User: The target is a helix-turn-helix domain protein from unclassified Prochlorococcus: MTPTNFLNTQQAAELLRVSGSWLRQRKAKKIFKPGTHYVYSTGNIYGTLLWHVIALQEWQRDQTCQLEAKPEINASRIETYCSGKD

The starting antibody Fv, numbered sequentially along each chain: VH: QVQLVQSGAEVKKPGASVKVSCKASGYDFLWAIINWVRQATGQGLEWMGGMYPRAGLIGYAQKFQGRVTMTTNTAISTAYMELSSLRSEDTAVYYCVRQRYKFTSDRYYSYFDPWGQGTLVTVSS VL: QSVLTQPPSASGTPGQRVTISCSGSSSNIGGLDISWYQQLPGTAPKLLIYSNNKRASGVPDRFSGSKSGTSASLAIGGLQSEDEADYYCAAPSFYEVGYAVFGGGTRLTVL

Reply: All structures here are modelled, so every effect on binding is a prediction, not a measurement.

User: What happens with VH p.Ala55Ser, VH p.Ile58Val and VL p.Tyr95Lys?

Reply: They are predicted to weaken binding, and the starting sequence remains the working design. VL Tyr95, in CDR-L3, rests against target Pro3 and Phe6, while both VH positions only graze the target. Lysine may suit that nonpolar patch poorly, but the variant has no reliable pose to check.

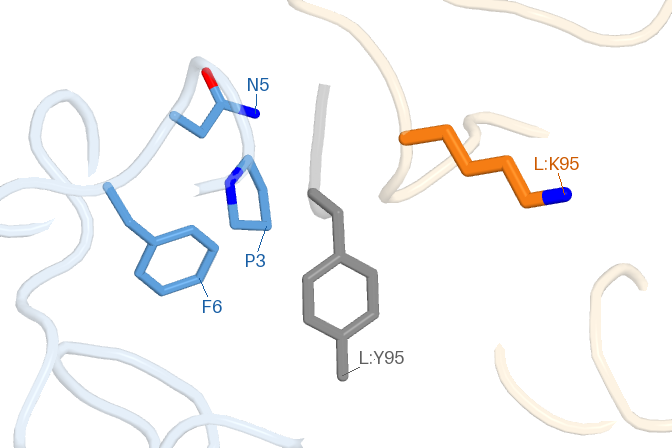
VL p.Tyr95Lys overlaid on the earlier pose near target Pro3, Asn5 and Phe6, with the old side chain gray, the new orange and the target blue. Throughout, dashed lines are the polar contacts of just the one model drawn; some don't hold up in repeat predictions, and the text doesn't count them.

User: How about VH p.Tyr101Leu with VH p.Phe103Gly?

Reply: This pair is inferior by the score and is dropped. Both CDR-H3 rings cover target Ile54, and VH Phe103 also reaches target Thr36, His52, Ala55 and Glu58. The new binding mode is uncertain, though glycine presumably leaves that surface bare.

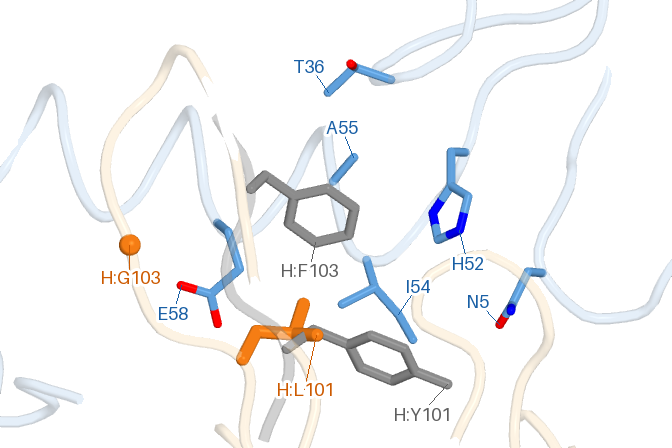
VH p.Phe103Gly and p.Tyr101Leu overlaid on the earlier pose, with target Thr36, His52, Ile54 and Glu58.

User: What about VH p.Asp28Lys, p.Arg100Leu and p.Tyr111Met, plus VL p.Phe94Lys?

Reply: The modelled interface deteriorates, so none is kept. VL Phe94 nestles among target Phe6, Gly35, Thr36, Val39 and His52, where burying a charge could be costly. VH Leu100 also cannot reproduce arginine's hydrogen bond to the target Gly84 backbone. Without a dependable pose, either explanation is tentative.

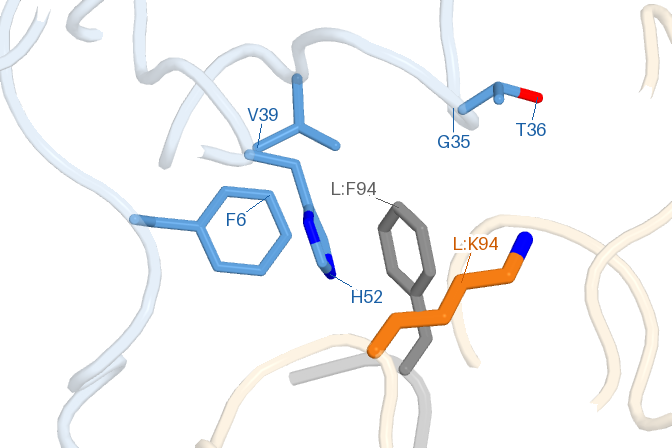
VL p.Phe94Lys beside target Phe6, Gly35, Thr36, Val39 and His52.

User: What does VH p.Trp31Ile do alongside VL p.Phe94Tyr?

Reply: The pair is predicted to strengthen binding and gives the new working design. VL Tyr94 retains phenylalanine's packing and adds hydrogen bonds to the backbone of target Gly35 and Thr36, plausibly through its hydroxyl. VH Ile31, in CDR-H1, loses target Glu58 but still meets Gln57, Arg61 and Tyr81, and its backbone now bonds to Gln57. Neither substitution is isolated, so the credit is unassigned.

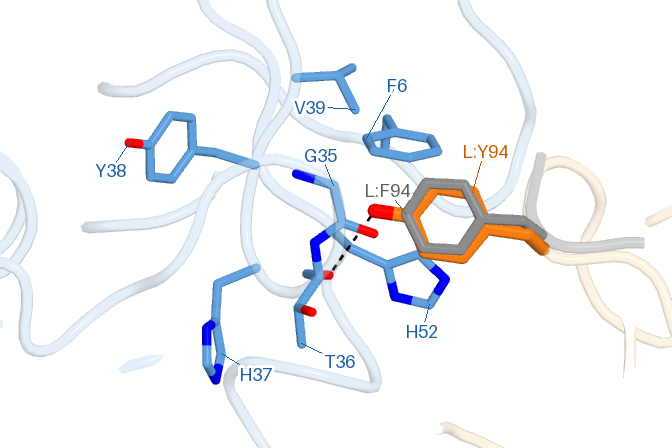
VL p.Phe94Tyr with target Phe6, Gly35, Thr36, Val39 and His52.

User: And VH p.Ile31Trp with VL p.Asn28Lys and p.Gly31Arg?

Reply: These are predicted to be beneficial, and all carry forward. The restored VH Trp31 lies against target Gln57, Arg61 and Tyr81, without isoleucine's backbone bond. Neither CDR-L1 position holds a steady contact before or after. Elsewhere, VH Phe103 regains target His52, and VH Lys102 no longer sits near the like-charged target Arg61. The contacts do not single out a cause.

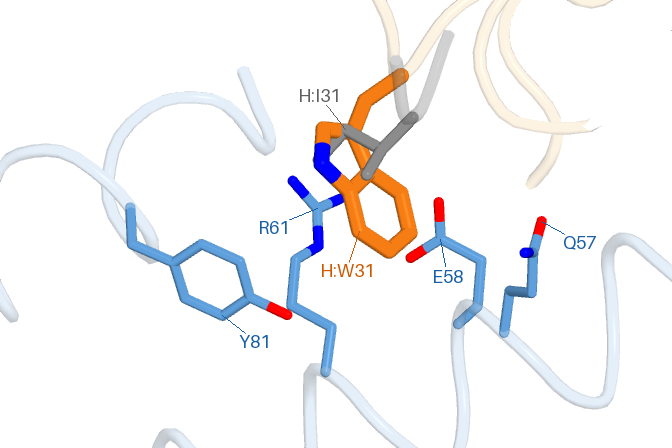
VH p.Ile31Trp beside target Gln57, Glu58, Arg61 and Tyr81.

User: How do VH p.Phe103Gln, p.Ser105Asn and p.Tyr111Arg fare with VL p.Ser93Tyr?

Reply: They are predicted to weaken binding greatly and are discarded. Polar glutamine replaces the ring over target Ile54 and Ala55, and VH Tyr111, which now hydrogen-bonds to target Asp86, is also replaced. Both serines were marginal contacts. Lost hydrophobic packing is a reasonable guess, but no trustworthy pose emerges.

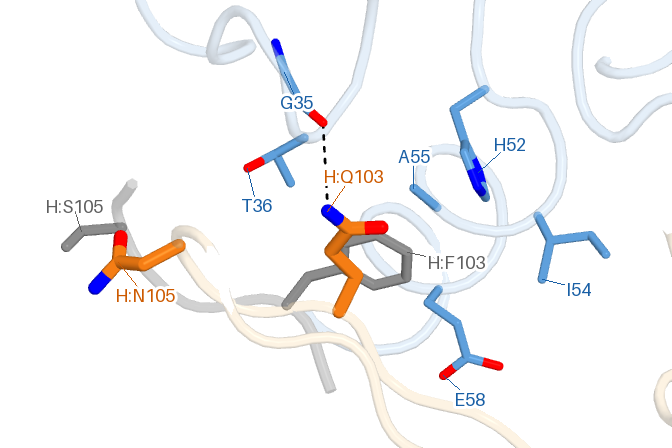
VH p.Phe103Gln and p.Ser105Asn near target Thr36, His52, Ile54 and Glu58.

User: What of VH p.Arg107Asn with VL p.Val97Thr?

Reply: The result is far inferior by the score, leaving the working design unchanged. VH Arg107 only brushes target Thr36, while VL Val97 leans on target Thr4 and bonds to it through its backbone. Threonine has much the same shape as valine, and with the pose unresolved, the contacts do not explain the drop.

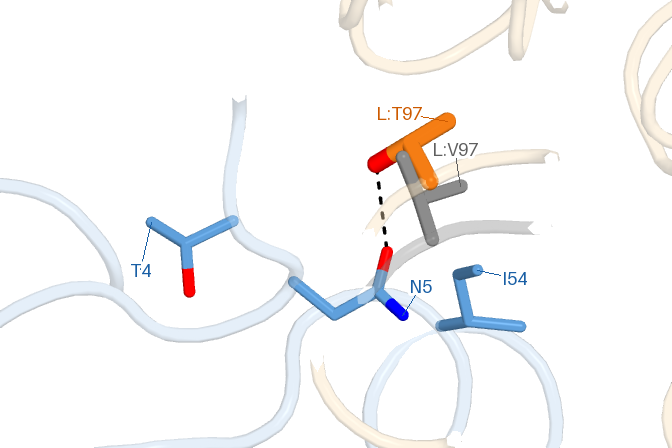
VL p.Val97Thr with target Thr4, Asn5 and Ile54.

User: What follows from VH p.Trp31Ile, p.Tyr101Leu and p.Tyr111Asp, with VL p.Tyr95Ala?

Reply: The modelled interface deteriorates sharply, and the set is rejected. Alanine is probably too small to cover target Pro3 and Phe6, VH Asp111 could repel target Asp86, and the ring of VH Tyr101 leaves target Ile54. No credible pose tests these ideas. VH Ile31 was part of an earlier gain, making it a less likely culprit.

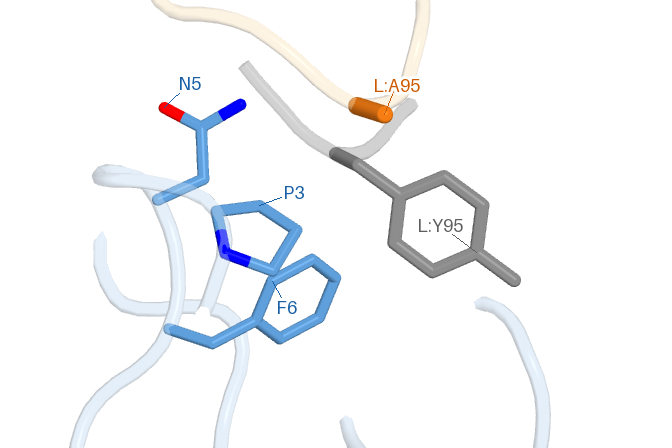
VL p.Tyr95Ala near target Pro3, Asn5 and Phe6.

User: How about VH p.Ile58Val and p.Tyr111Thr, with VL p.Tyr94Phe and p.Tyr95Phe?

Reply: This combination is predicted to be strongly deleterious and is not kept. VH Thr111 loses the hydrogen bond to target Asp86. VL Phe94 gives up the bonds to the target Gly35 and Thr36 backbone, along with the Val39 contact. VL Phe95 and VH Val58 preserve their predecessors' contacts. The missing tyrosine bonds may therefore matter, even though VL Arg31 picks up bonds to target Gly35 and Thr36.

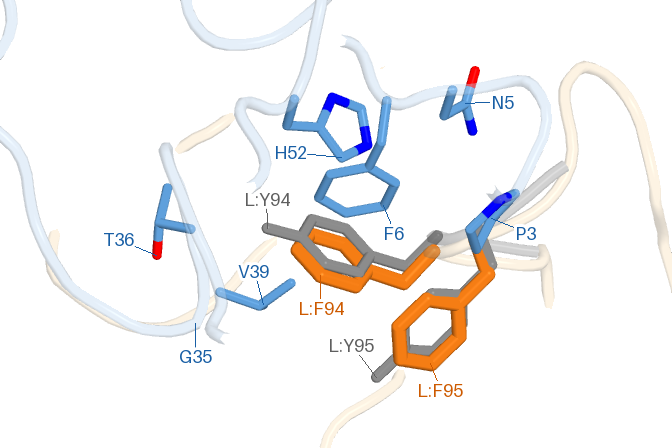
VL p.Tyr94Phe and p.Tyr95Phe with target Pro3, Phe6, Gly35, Thr36 and His52.

User: And VH p.Arg107Asn and p.Phe112Arg, with VL p.Pro92Thr and p.Val97Thr?

Reply: The modelled interface improves, and this becomes the working design. VL Thr97 trades valine's packing for side-chain hydrogen bonds to target Thr4 and Asn5, keeping the backbone bond. VH Tyr108 settles against target Thr36, while VL Tyr94 loses Gly35 and VH Phe103 loses His52.

VH Asn107, VH Arg112 and VL Thr92 make no steady contact. Yet Asn107 and Thr97 alone fared much worse on the same background, so Arg112, Thr92 or both appear to make the difference, perhaps by reshaping the CDR3 loops.

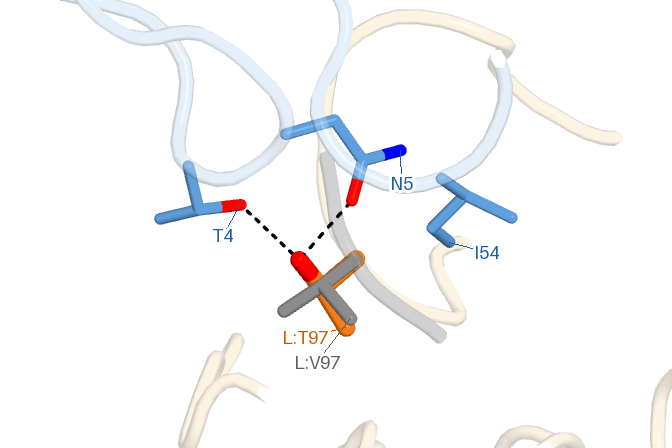
VL p.Val97Thr beside target Thr4, Asn5 and Ile54.

User: What do VH p.Trp31Phe, p.Tyr101Ser and p.Tyr111Gly do with VL p.Tyr95Phe?

Reply: Binding is predicted to weaken substantially, so the step is abandoned. VH Ser101 scarcely reaches target Ile54, VH Gly111 loses Asp86, and VH Phe31 loses Glu58. VL Phe95 still covers target Pro3 and Phe6 but drops the backbone bond to Thr4. Smaller side chains seem to thin the interface more than gains elsewhere can offset.

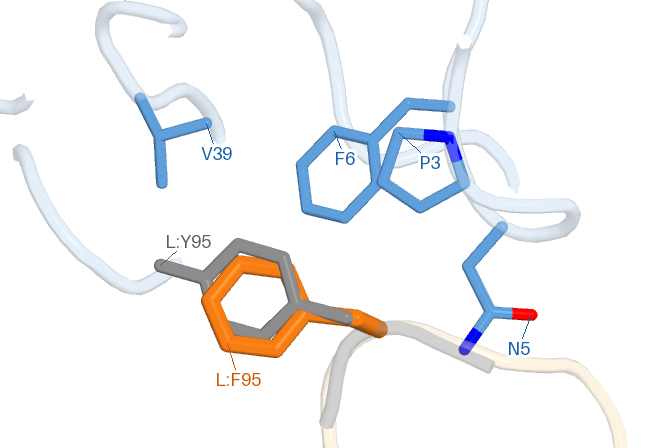
VL p.Tyr95Phe with target Pro3, Asn5, Phe6 and Val39.

User: What about VH p.Trp31Asn and p.Arg54Thr, with VL p.Tyr94Gln and p.Glu96Thr?

Reply: By the score, this variant is markedly inferior, and it is set aside. VH Trp31 and Arg54 both lie against target Gln57, VL Tyr94 meets Phe6 and His52, and VL Glu96 hydrogen-bonds to Thr4. Smaller polar residues probably cannot fill those spaces, although their placement is uncertain.

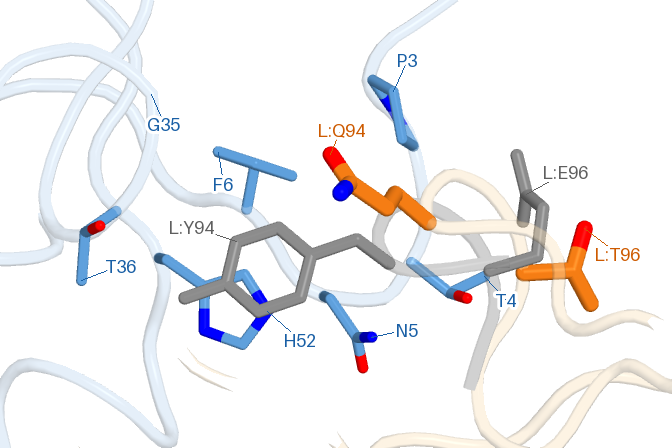
VL p.Tyr94Gln and p.Glu96Thr overlaid on the earlier pose, with target Pro3, Thr4, Phe6 and His52.

User: How do VH p.Ile58Gln, VH p.Ser105Asp and VL p.Glu96Leu fare?

Reply: They are predicted to be highly deleterious, and the working design stands. Leucine cannot make the hydrogen bonds that VL Glu96 forms with the side chain and backbone of target Thr4. The VH positions only skim target Thr4 and Lys33. That points toward the glutamate, but no reliable pose confirms it.

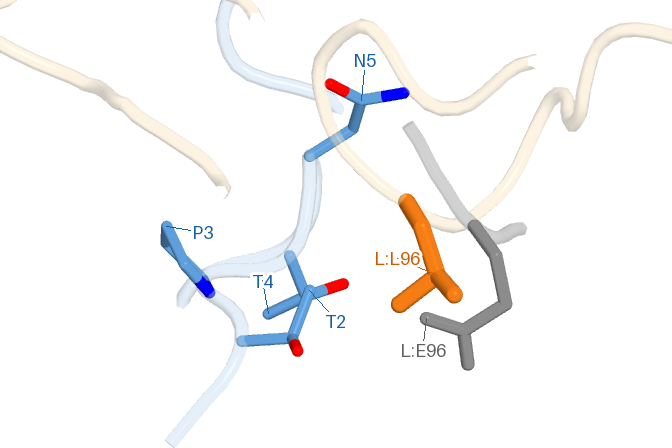
VL p.Glu96Leu near target Pro3, Thr4 and Asn5.

User: And VH p.Tyr108Pro with VH p.Tyr111Ala?

Reply: The modelled interface deteriorates badly, so neither is retained. The tyrosines supply packing against target Thr36 and a hydrogen bond to target Asp86, respectively. Alanine cannot offer that bond, and proline might distort CDR-H3. The resulting arrangement is unresolved.

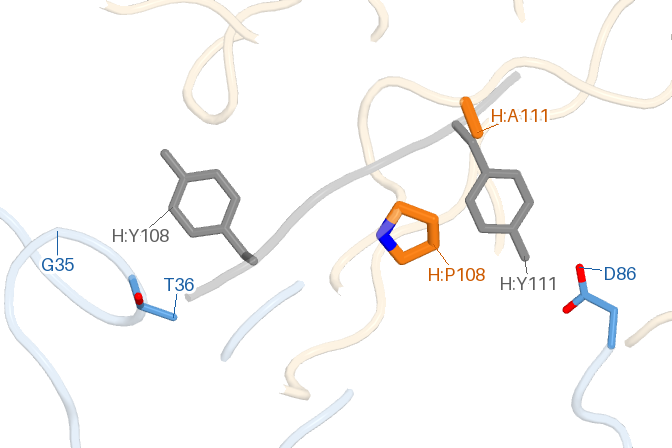
VH p.Tyr108Pro and p.Tyr111Ala overlaid on the earlier pose, with target Gly35, Thr36 and Asp86.

User: What happens with VH p.Tyr101Lys, VH p.Phe103Tyr and VL p.Tyr94Phe?

Reply: A large weakening of binding is predicted, and these are dropped. Lysine would bring charge to hydrophobic target Ile54, VH Tyr103 might crowd the surface around target Ala55, and VL Phe94 lacks the hydroxyl for the target Thr36 backbone. With no convincing pose, all remain possibilities.

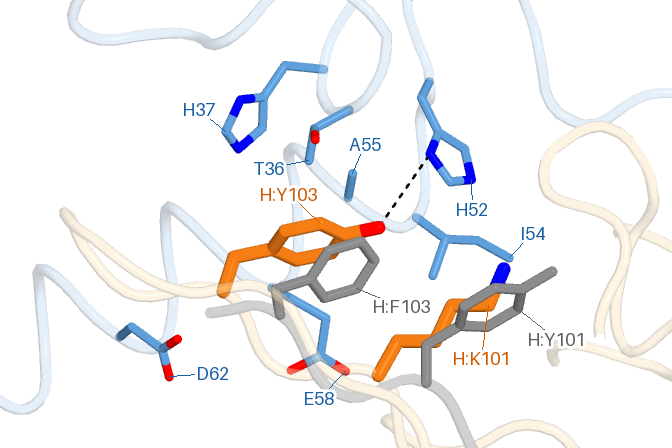
VH p.Phe103Tyr and p.Tyr101Lys with target Thr36, His52, Ile54, Ala55 and Glu58.

User: Which design is best overall?

Reply: The one from step ten, far superior to the start by the score, with a moderately confident interface. It carries VH p.Arg107Asn and p.Phe112Arg, plus VL p.Asn28Lys, p.Gly31Arg, p.Pro92Thr, p.Phe94Tyr and p.Val97Thr.

Its sequence is: VH: QVQLVQSGAEVKKPGASVKVSCKASGYDFLWAIINWVRQATGQGLEWMGGMYPRAGLIGYAQKFQGRVTMTTNTAISTAYMELSSLRSEDTAVYYCVRQRYKFTSDNYYSYRDPWGQGTLVTVSS VL: QSVLTQPPSASGTPGQRVTISCSGSSSKIGRLDISWYQQLPGTAPKLLIYSNNKRASGVPDRFSGSKSGTSASLAIGGLQSEDEADYYCAATSYYETGYAVFGGGTRLTVL

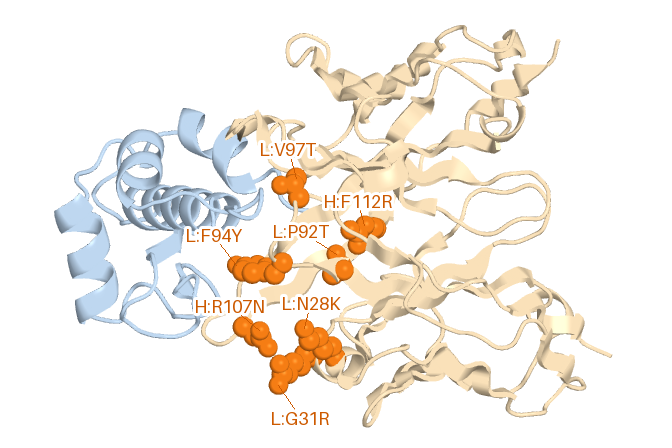
The final complex, with the target pale blue, the binder pale orange and side chains that differ from the start as orange spheres.

User: What does this target want from a binder?

Reply: Around target Ile54, the predictions favor hydrophobic cover from VH Ile33, Tyr52, Tyr101 and Phe103, with a bulky nonpolar residue at VH 31 against target Gln57, Arg61 and Tyr81. Target Asp86 pairs with VH Arg98 and Arg100 through salt bridges and with VH Tyr111 through a hydrogen bond.

Along the target's N-terminal loop, they favor tyrosines at VL 94 and 95 against Phe6, with the former also bonding to the target Thr36 backbone. VL Glu96 and Thr97 supply hydrogen bonds around target Thr4 and Asn5, though Thr97 appears in a gain only alongside VH Arg112 and VL Thr92.

They disfavor combinations that shrink or charge these aromatic residues, or remove the hydrogen-bonding groups of VH Tyr111, VL Tyr94 or VL Glu96. Because every step combines substitutions, each preference remains an inference.